# Fitting a minibinder to a bacterial DUF3224 protein

The surface this binder covers is a stretch of beta strands and adjoining loops on a bacterial DUF3224 domain-containing protein, with hydrophobic, aromatic and charged side chains. The 63-residue binder meets it with helices and loops.

Target sequence: MMTRKSAFKITHWEEQDNEQWAGGKLTRTLATKEFTGELEGTAALEAIMLRLPGDDGVMSYVGVERIQCAIDGREGTFILTHHAEARRDERQATWKILPGSGTGGLTGIHGSGSITPDHDFILTYAFDEQ

Starting binder: SKEEEQARFWAVMMYQFVYDMVGGNQPEVLKEMEDLYQEFEDGKITAEEFEKRLIEIMEKNFN

Co-folded model of the target and the binder:
Amino acid sequence: MMTRKSAFKITHWEEQDNEQWAGGKLTRTLATKEFTGELEGTAALEAIMLRLPGDDGVMSYVGVERIQCAIDGREGTFILTHHAEARRDERQATWKILPGSGTGGLTGIHGSGSITPDHDFILTYAFDEQ
Amino acid sequence: SKEEEQARFWAVMMYQFVYDMVGGNQPEVLKEMEDLYQEFEDGKITAEEFEKRLIEIMEKNFN
């Protein structure tokens, strides 16, 4: 797999009306980004955060990020899915390239993403075999 | 109380999620968020007020 690093910035951020659910709260966020560096392009993120109360309470974050970019001389789009869960005794977060979402020069892309402590975006990816 | 502990849990997790969404080339926004987090850690504001102001930072800077 290839690993590529990019700087990014938020270009728009909007919180939408929240919804009460099962004693907790569901909120929605729309955001857009610009990437510069080894991946150059833009993104649009739609995310939902759910909070549930109680001893087995959970906070969950699910997002769909549409990325349009140029990377390694290839141009196209893909979807990066975001999933995070937090409970009192355990936390996890994953950012995955949705298999089958690549277009144009990015057809067959698969992999994952992460954020560094310096707030850079890391994409780790490969292409499906023909 | 359990309610206060739960509100604190949600606020800290919300902070961590939003903080990761801000890029390193926007250090003024990161500093605003870090300063707000310090106010919360110092006990100067409630968890509910912290979350509200966190969203205001994002909307003010990116709308």

Every structure and binding outcome here comes from computation, not experiment. Each variant is built on the running best and compared with it.

## The binder's loops and their neighbours

In which direction does Q26M+M58L push predicted binding? Downward. In the loop after the binder's first helix, Q26 hydrogen-bonds to the backbone of target I10. Methionine still touches target K9 but loses that bond, while L58, in the third helix, keeps its contact with target W13. The missing bond is a plausible cause, though the swaps are not separated.

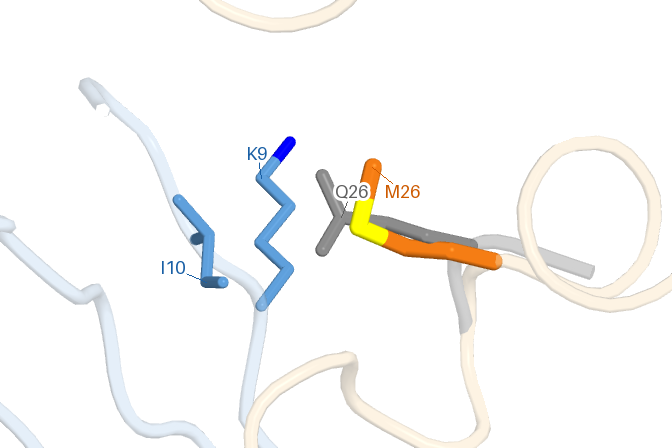
Q26M beside target K9 and I10, with the old side chain gray, the new one orange and target residues blue. The close-ups each come from a single predicted structure, whose polar contacts are dashed; the text follows the consensus of the predictions, so the two can differ.

True or false: G23S+N63H would outperform the running best. False, it is predicted to underperform. S23 gains a hydrogen bond to the backbone of target F8, but nearby binder G24 loses its backbone bond with target H119. At the binder's tail, histidine gives up N63's bonds to target H12 and W13. Either swap could be responsible.

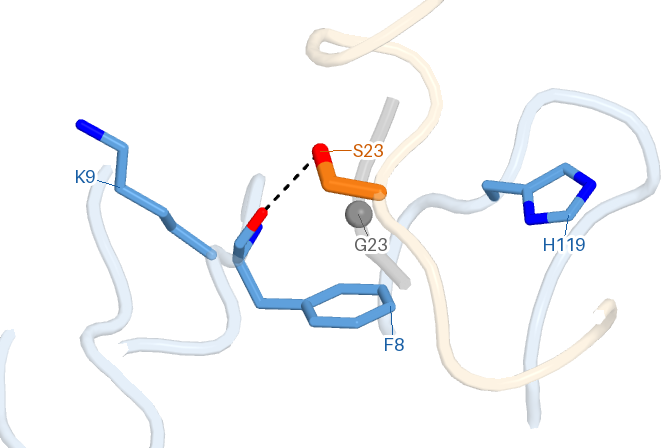
G23S with target F8, K9 and H119.

How would binding shift if the binder took on M21I+E59N? It is expected to weaken. M21, at the end of the first helix, rests against target W13 and L45; isoleucine trades L45 for I10. Position 59, in the third helix, only grazes the target before and after, but binder N63 loses its hydrogen bonds.

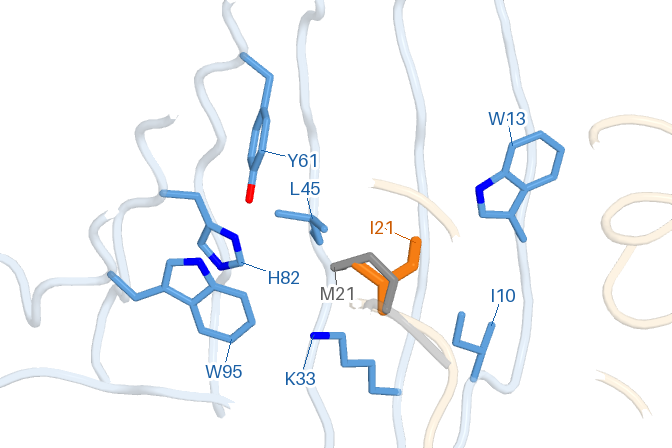
M21I among target I10, W13, L45 and Y61.

Could W10H+G23P cost the binder some grip? Yes, the modelled grip loosens. In the first helix, H10 gives up tryptophan's contact with target P53 and bonds to the backbone of target L52. P23 presses against target F8, K9 and I10, while binder Q26 loses its hold on that strand.

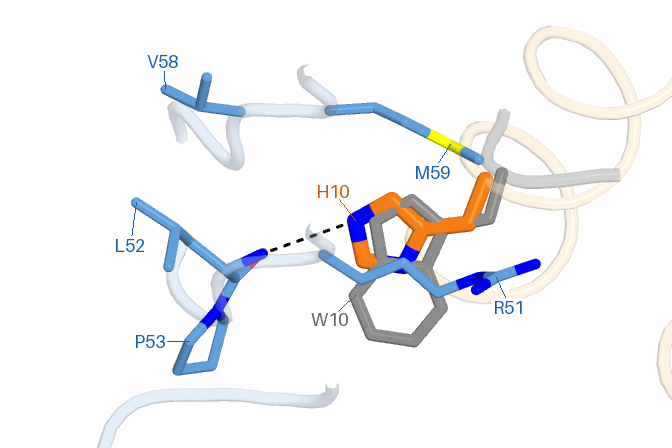
W10H with target R51, L52, P53 and M59.

Does E59N alone hurt or help? Neither, by prediction. The glutamate's faint contacts with target W13 and E15 disappear, as do binder N63's hydrogen bonds. Since this is tolerated, M21I is the likelier culprit in the earlier pair.

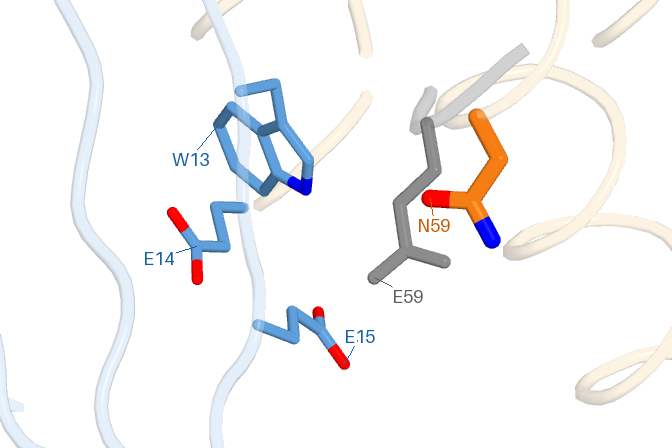
E59N near target W13, E14 and E15.

So if I introduce M21S+L30K, does binding go down? No, computed binding holds steady. Serine keeps target W13 but not L45, and K30, in the second helix, largely lets go of target H119. Losing L45 therefore seems a poor explanation for M21I; isoleucine's branching near the backbone may simply fit badly.

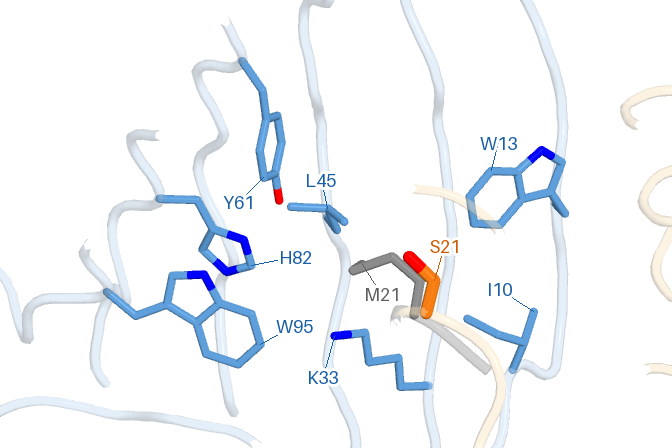
M21S among target I10, W13, L45 and Y61.

Which way does L30F move predicted binding? Nowhere; it stays put. Phenylalanine lies against target H119 just as leucine does, and its larger ring finds no new partner.

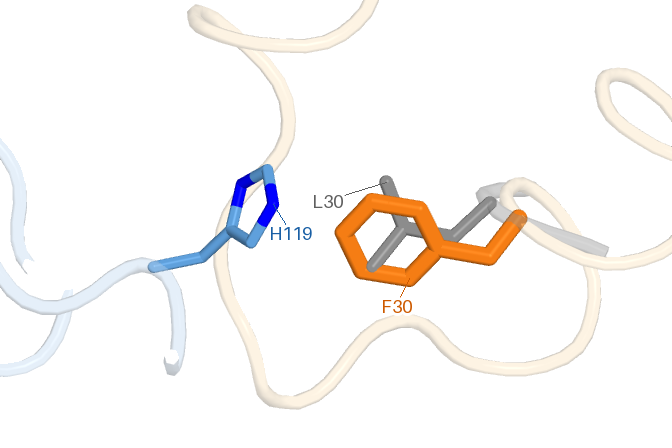
L30F beside target H119.

True or false: G23P alone would beat the running best. False, it is expected to fall short. Proline touches target F8, K9 and I10 more than glycine does, but binder W10, M14 and V18 each lose contact with a target residue. With serine also appearing in a weaker variant, this loop may need glycine's backbone freedom.

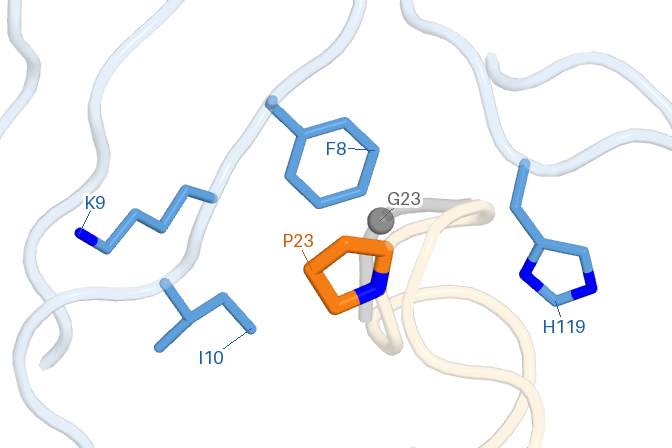
G23P with target F8, K9, I10 and H119.

What would Q26F do to binding? It would likely weaken it. Like methionine, phenylalanine touches target K9 but cannot hydrogen-bond to the backbone of I10. Binder V22 and G24 also lose their bonds to target H119, suggesting that a polar residue at 26 steadies the whole loop.

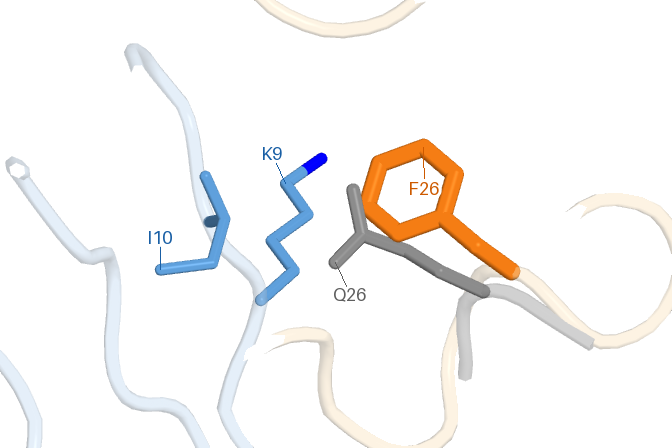
Q26F beside target K9 and I10.

## The third helix and the tail

Could E51L+E59Q loosen the binder's hold? Yes, in the prediction it does. Binder E51 forms a salt bridge with target R51, which leucine cannot replace, and neither new side chain keeps a stable contact. Given the tolerance for asparagine at 59, the lost charge pair is the stronger suspect.

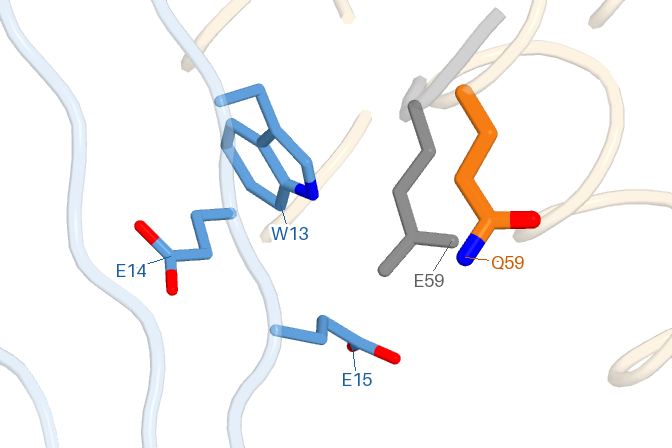
E59Q near target W13, E14 and E15.

Does F62L hurt or help? It is predicted to help, and it joins the running best. Leucine nestles against target I10, H12 and W13 as phenylalanine does, though the backbone hydrogen bonds from this position vanish. Elsewhere, binder F9 reaches target V58, F17 reaches S60 and M21 reaches Y61, while contact with target M49 is lost. Perhaps the smaller tail residue lets the first helix settle differently.

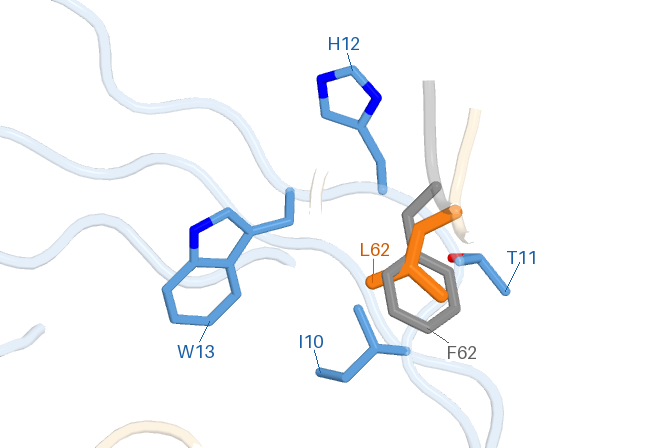
F62L against target I10, T11, H12 and W13.

## The first helix and its surroundings

If I now introduce M14Y+N25G, does binding drop? No, it is modelled as about level, so neither swap is kept. In the first helix, M14 touches target M59; tyrosine keeps that contact, reaches M49 and hydrogen-bonds to E15. In the loop, glycine sheds most of N25's light contacts with the target.

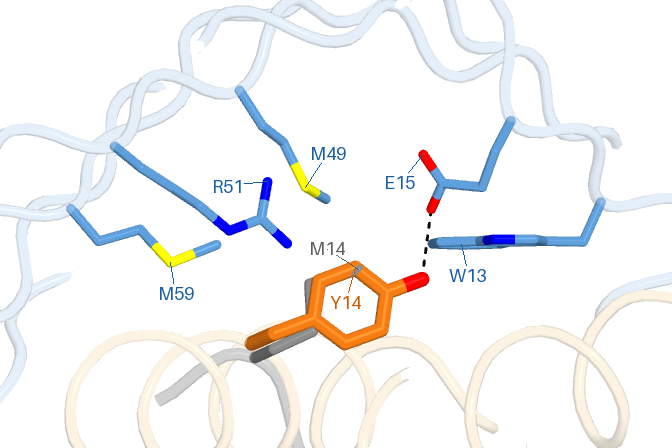
M14Y with target E15, M49 and M59.

In which direction does N25G alone push computed binding? Downward. Asparagine brushes target A7, F8, K9 and T36, whereas glycine brushes only F8 and may leave the loop too floppy. The comparison suggests that M14Y offsets this loss in the preceding pair.

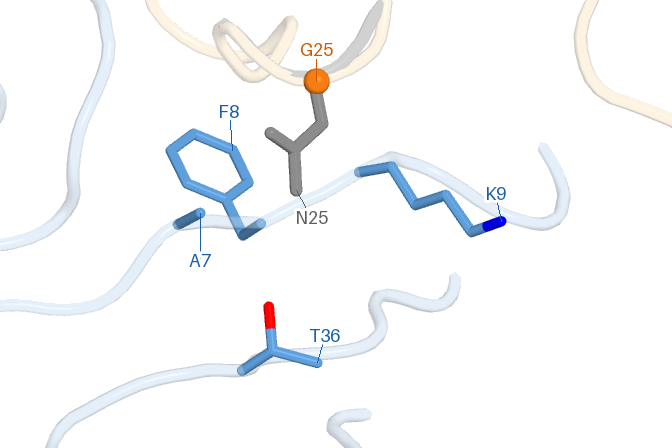
N25G near target A7, F8, K9 and T36.

True or false: F17Q+E59K would outperform the running best. False, it is predicted to do far worse. Binder F17 sits among target M59, S60, Y61, A84 and A86, and glutamine retains only M59 and Y61. Lysine also loses the bond that E59 now makes to the backbone of target E15. Replacing a ring with a polar group in this largely hydrophobic patch probably matters most, though that swap is not isolated.

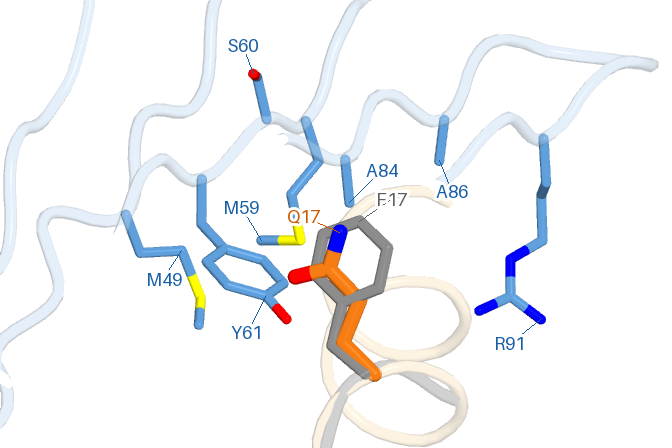
F17Q among target M59, S60, Y61, A84 and A86.

How would binding respond to L30I+E51K? It is expected to weaken sharply. Isoleucine keeps the contact with target H119, but lysine breaks the salt bridge and puts a positive charge near target R51. Binder M14 and F17 also lose target M59. Since position 30 has tolerated other side chains, the charge reversal looks the likelier cause.

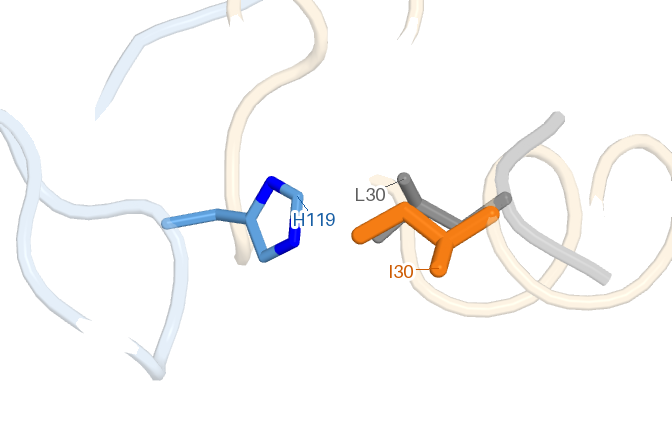
L30I beside target H119.

Could M14Y+Q26N cost the binder some grip? No, the predicted grip tightens, and both swaps are carried forward. Y14 again adds target M49 and a hydrogen bond to E15. N26 preserves glutamine's bond to the backbone of target I10, and binder G24 and N25 gain backbone bonds with target F8. The shorter amide may draw the loop closer, so both swaps could contribute.

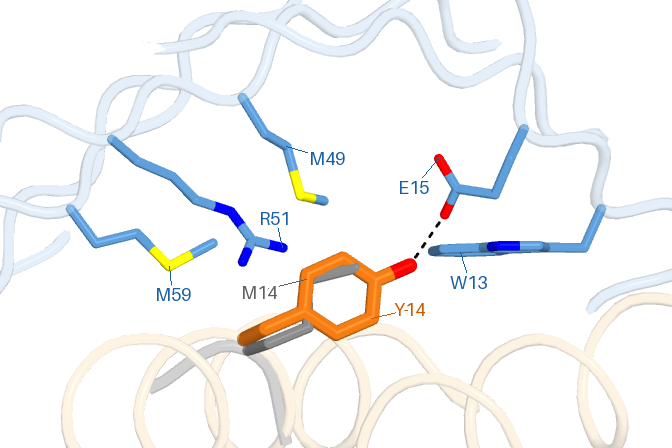
M14Y with target W13, E15, M49 and M59.

Does M21R+N63H hurt or help? It hurts badly in the prediction. Beforehand, binder M21 touches target W13, L45 and Y61, and N63 bonds to target H12 and W13. The variant cannot be placed reliably on the target, so its contacts explain nothing. A long, charged arginine may not fit that hydrophobic spot, but N63H appears in an earlier weaker variant too.

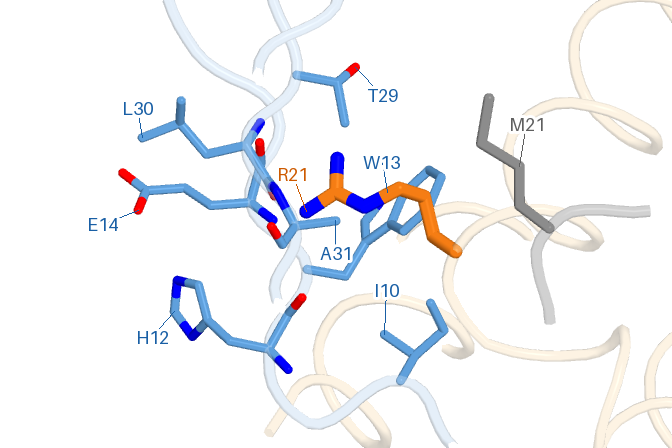
M21R near target I10, H12 and W13, with the variant laid onto the earlier design's pose.

And if I introduce W10F+Q16K, does binding go down? No, computed binding goes up, and both swaps are kept. The smaller ring at 10 keeps target R51 and P53 and trades L52 for M59. K16, also in the first helix, lies against target R91 as glutamine does. These modest changes do not clearly explain the gain or show which swap supplies it.

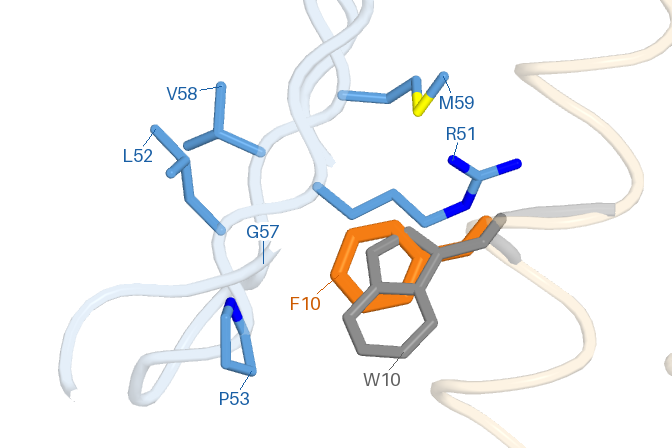
W10F with target R51, L52, P53 and M59.

## What this target wants

The best design combines W10F, M14Y, Q16K, Q26N and F62L. It is predicted to bind far better than the start, with a confidently modelled interface.

Final binder: SKEEEQARFFAVMYYKFVYDMVGGNNPEVLKEMEDLYQEFEDGKITAEEFEKRLIEIMEKNLN

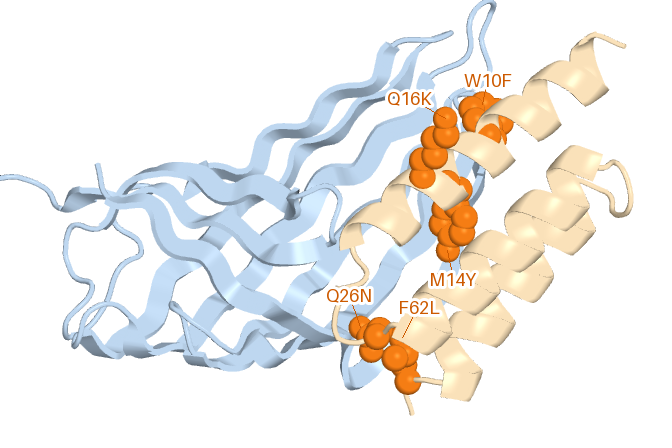
The final complex, with the target pale blue, the binder pale orange and side chains that differ from the start as orange spheres.

The predictions favor a first helix with an aromatic, hydrophobic face. Binder F9, F10, M13 and F17 cover the region around target P53, M59, Y61 and A86, while Y14 combines a ring with a hydroxyl that reaches target E15. Acidic side chains meet the target's arginines, binder E51 pairing with R51 and D20 with R91.

In the loop, they favor glycine at 23, asparagine at 25 and a small amide at 26 that can bond to the backbone of target I10. At the tail, leucine at 62 suits target I10, H12 and W13 better than phenylalanine. Positions 30 and 59 appear more forgiving.

The predictions argue against proline at 23, glycine at 25 and hydrophobic residues at 26. On the less direct evidence of paired swaps, they also disfavor a polar residue at 17, isoleucine or arginine at 21, histidine at 63, and removing or reversing the negative charge at binder position 51.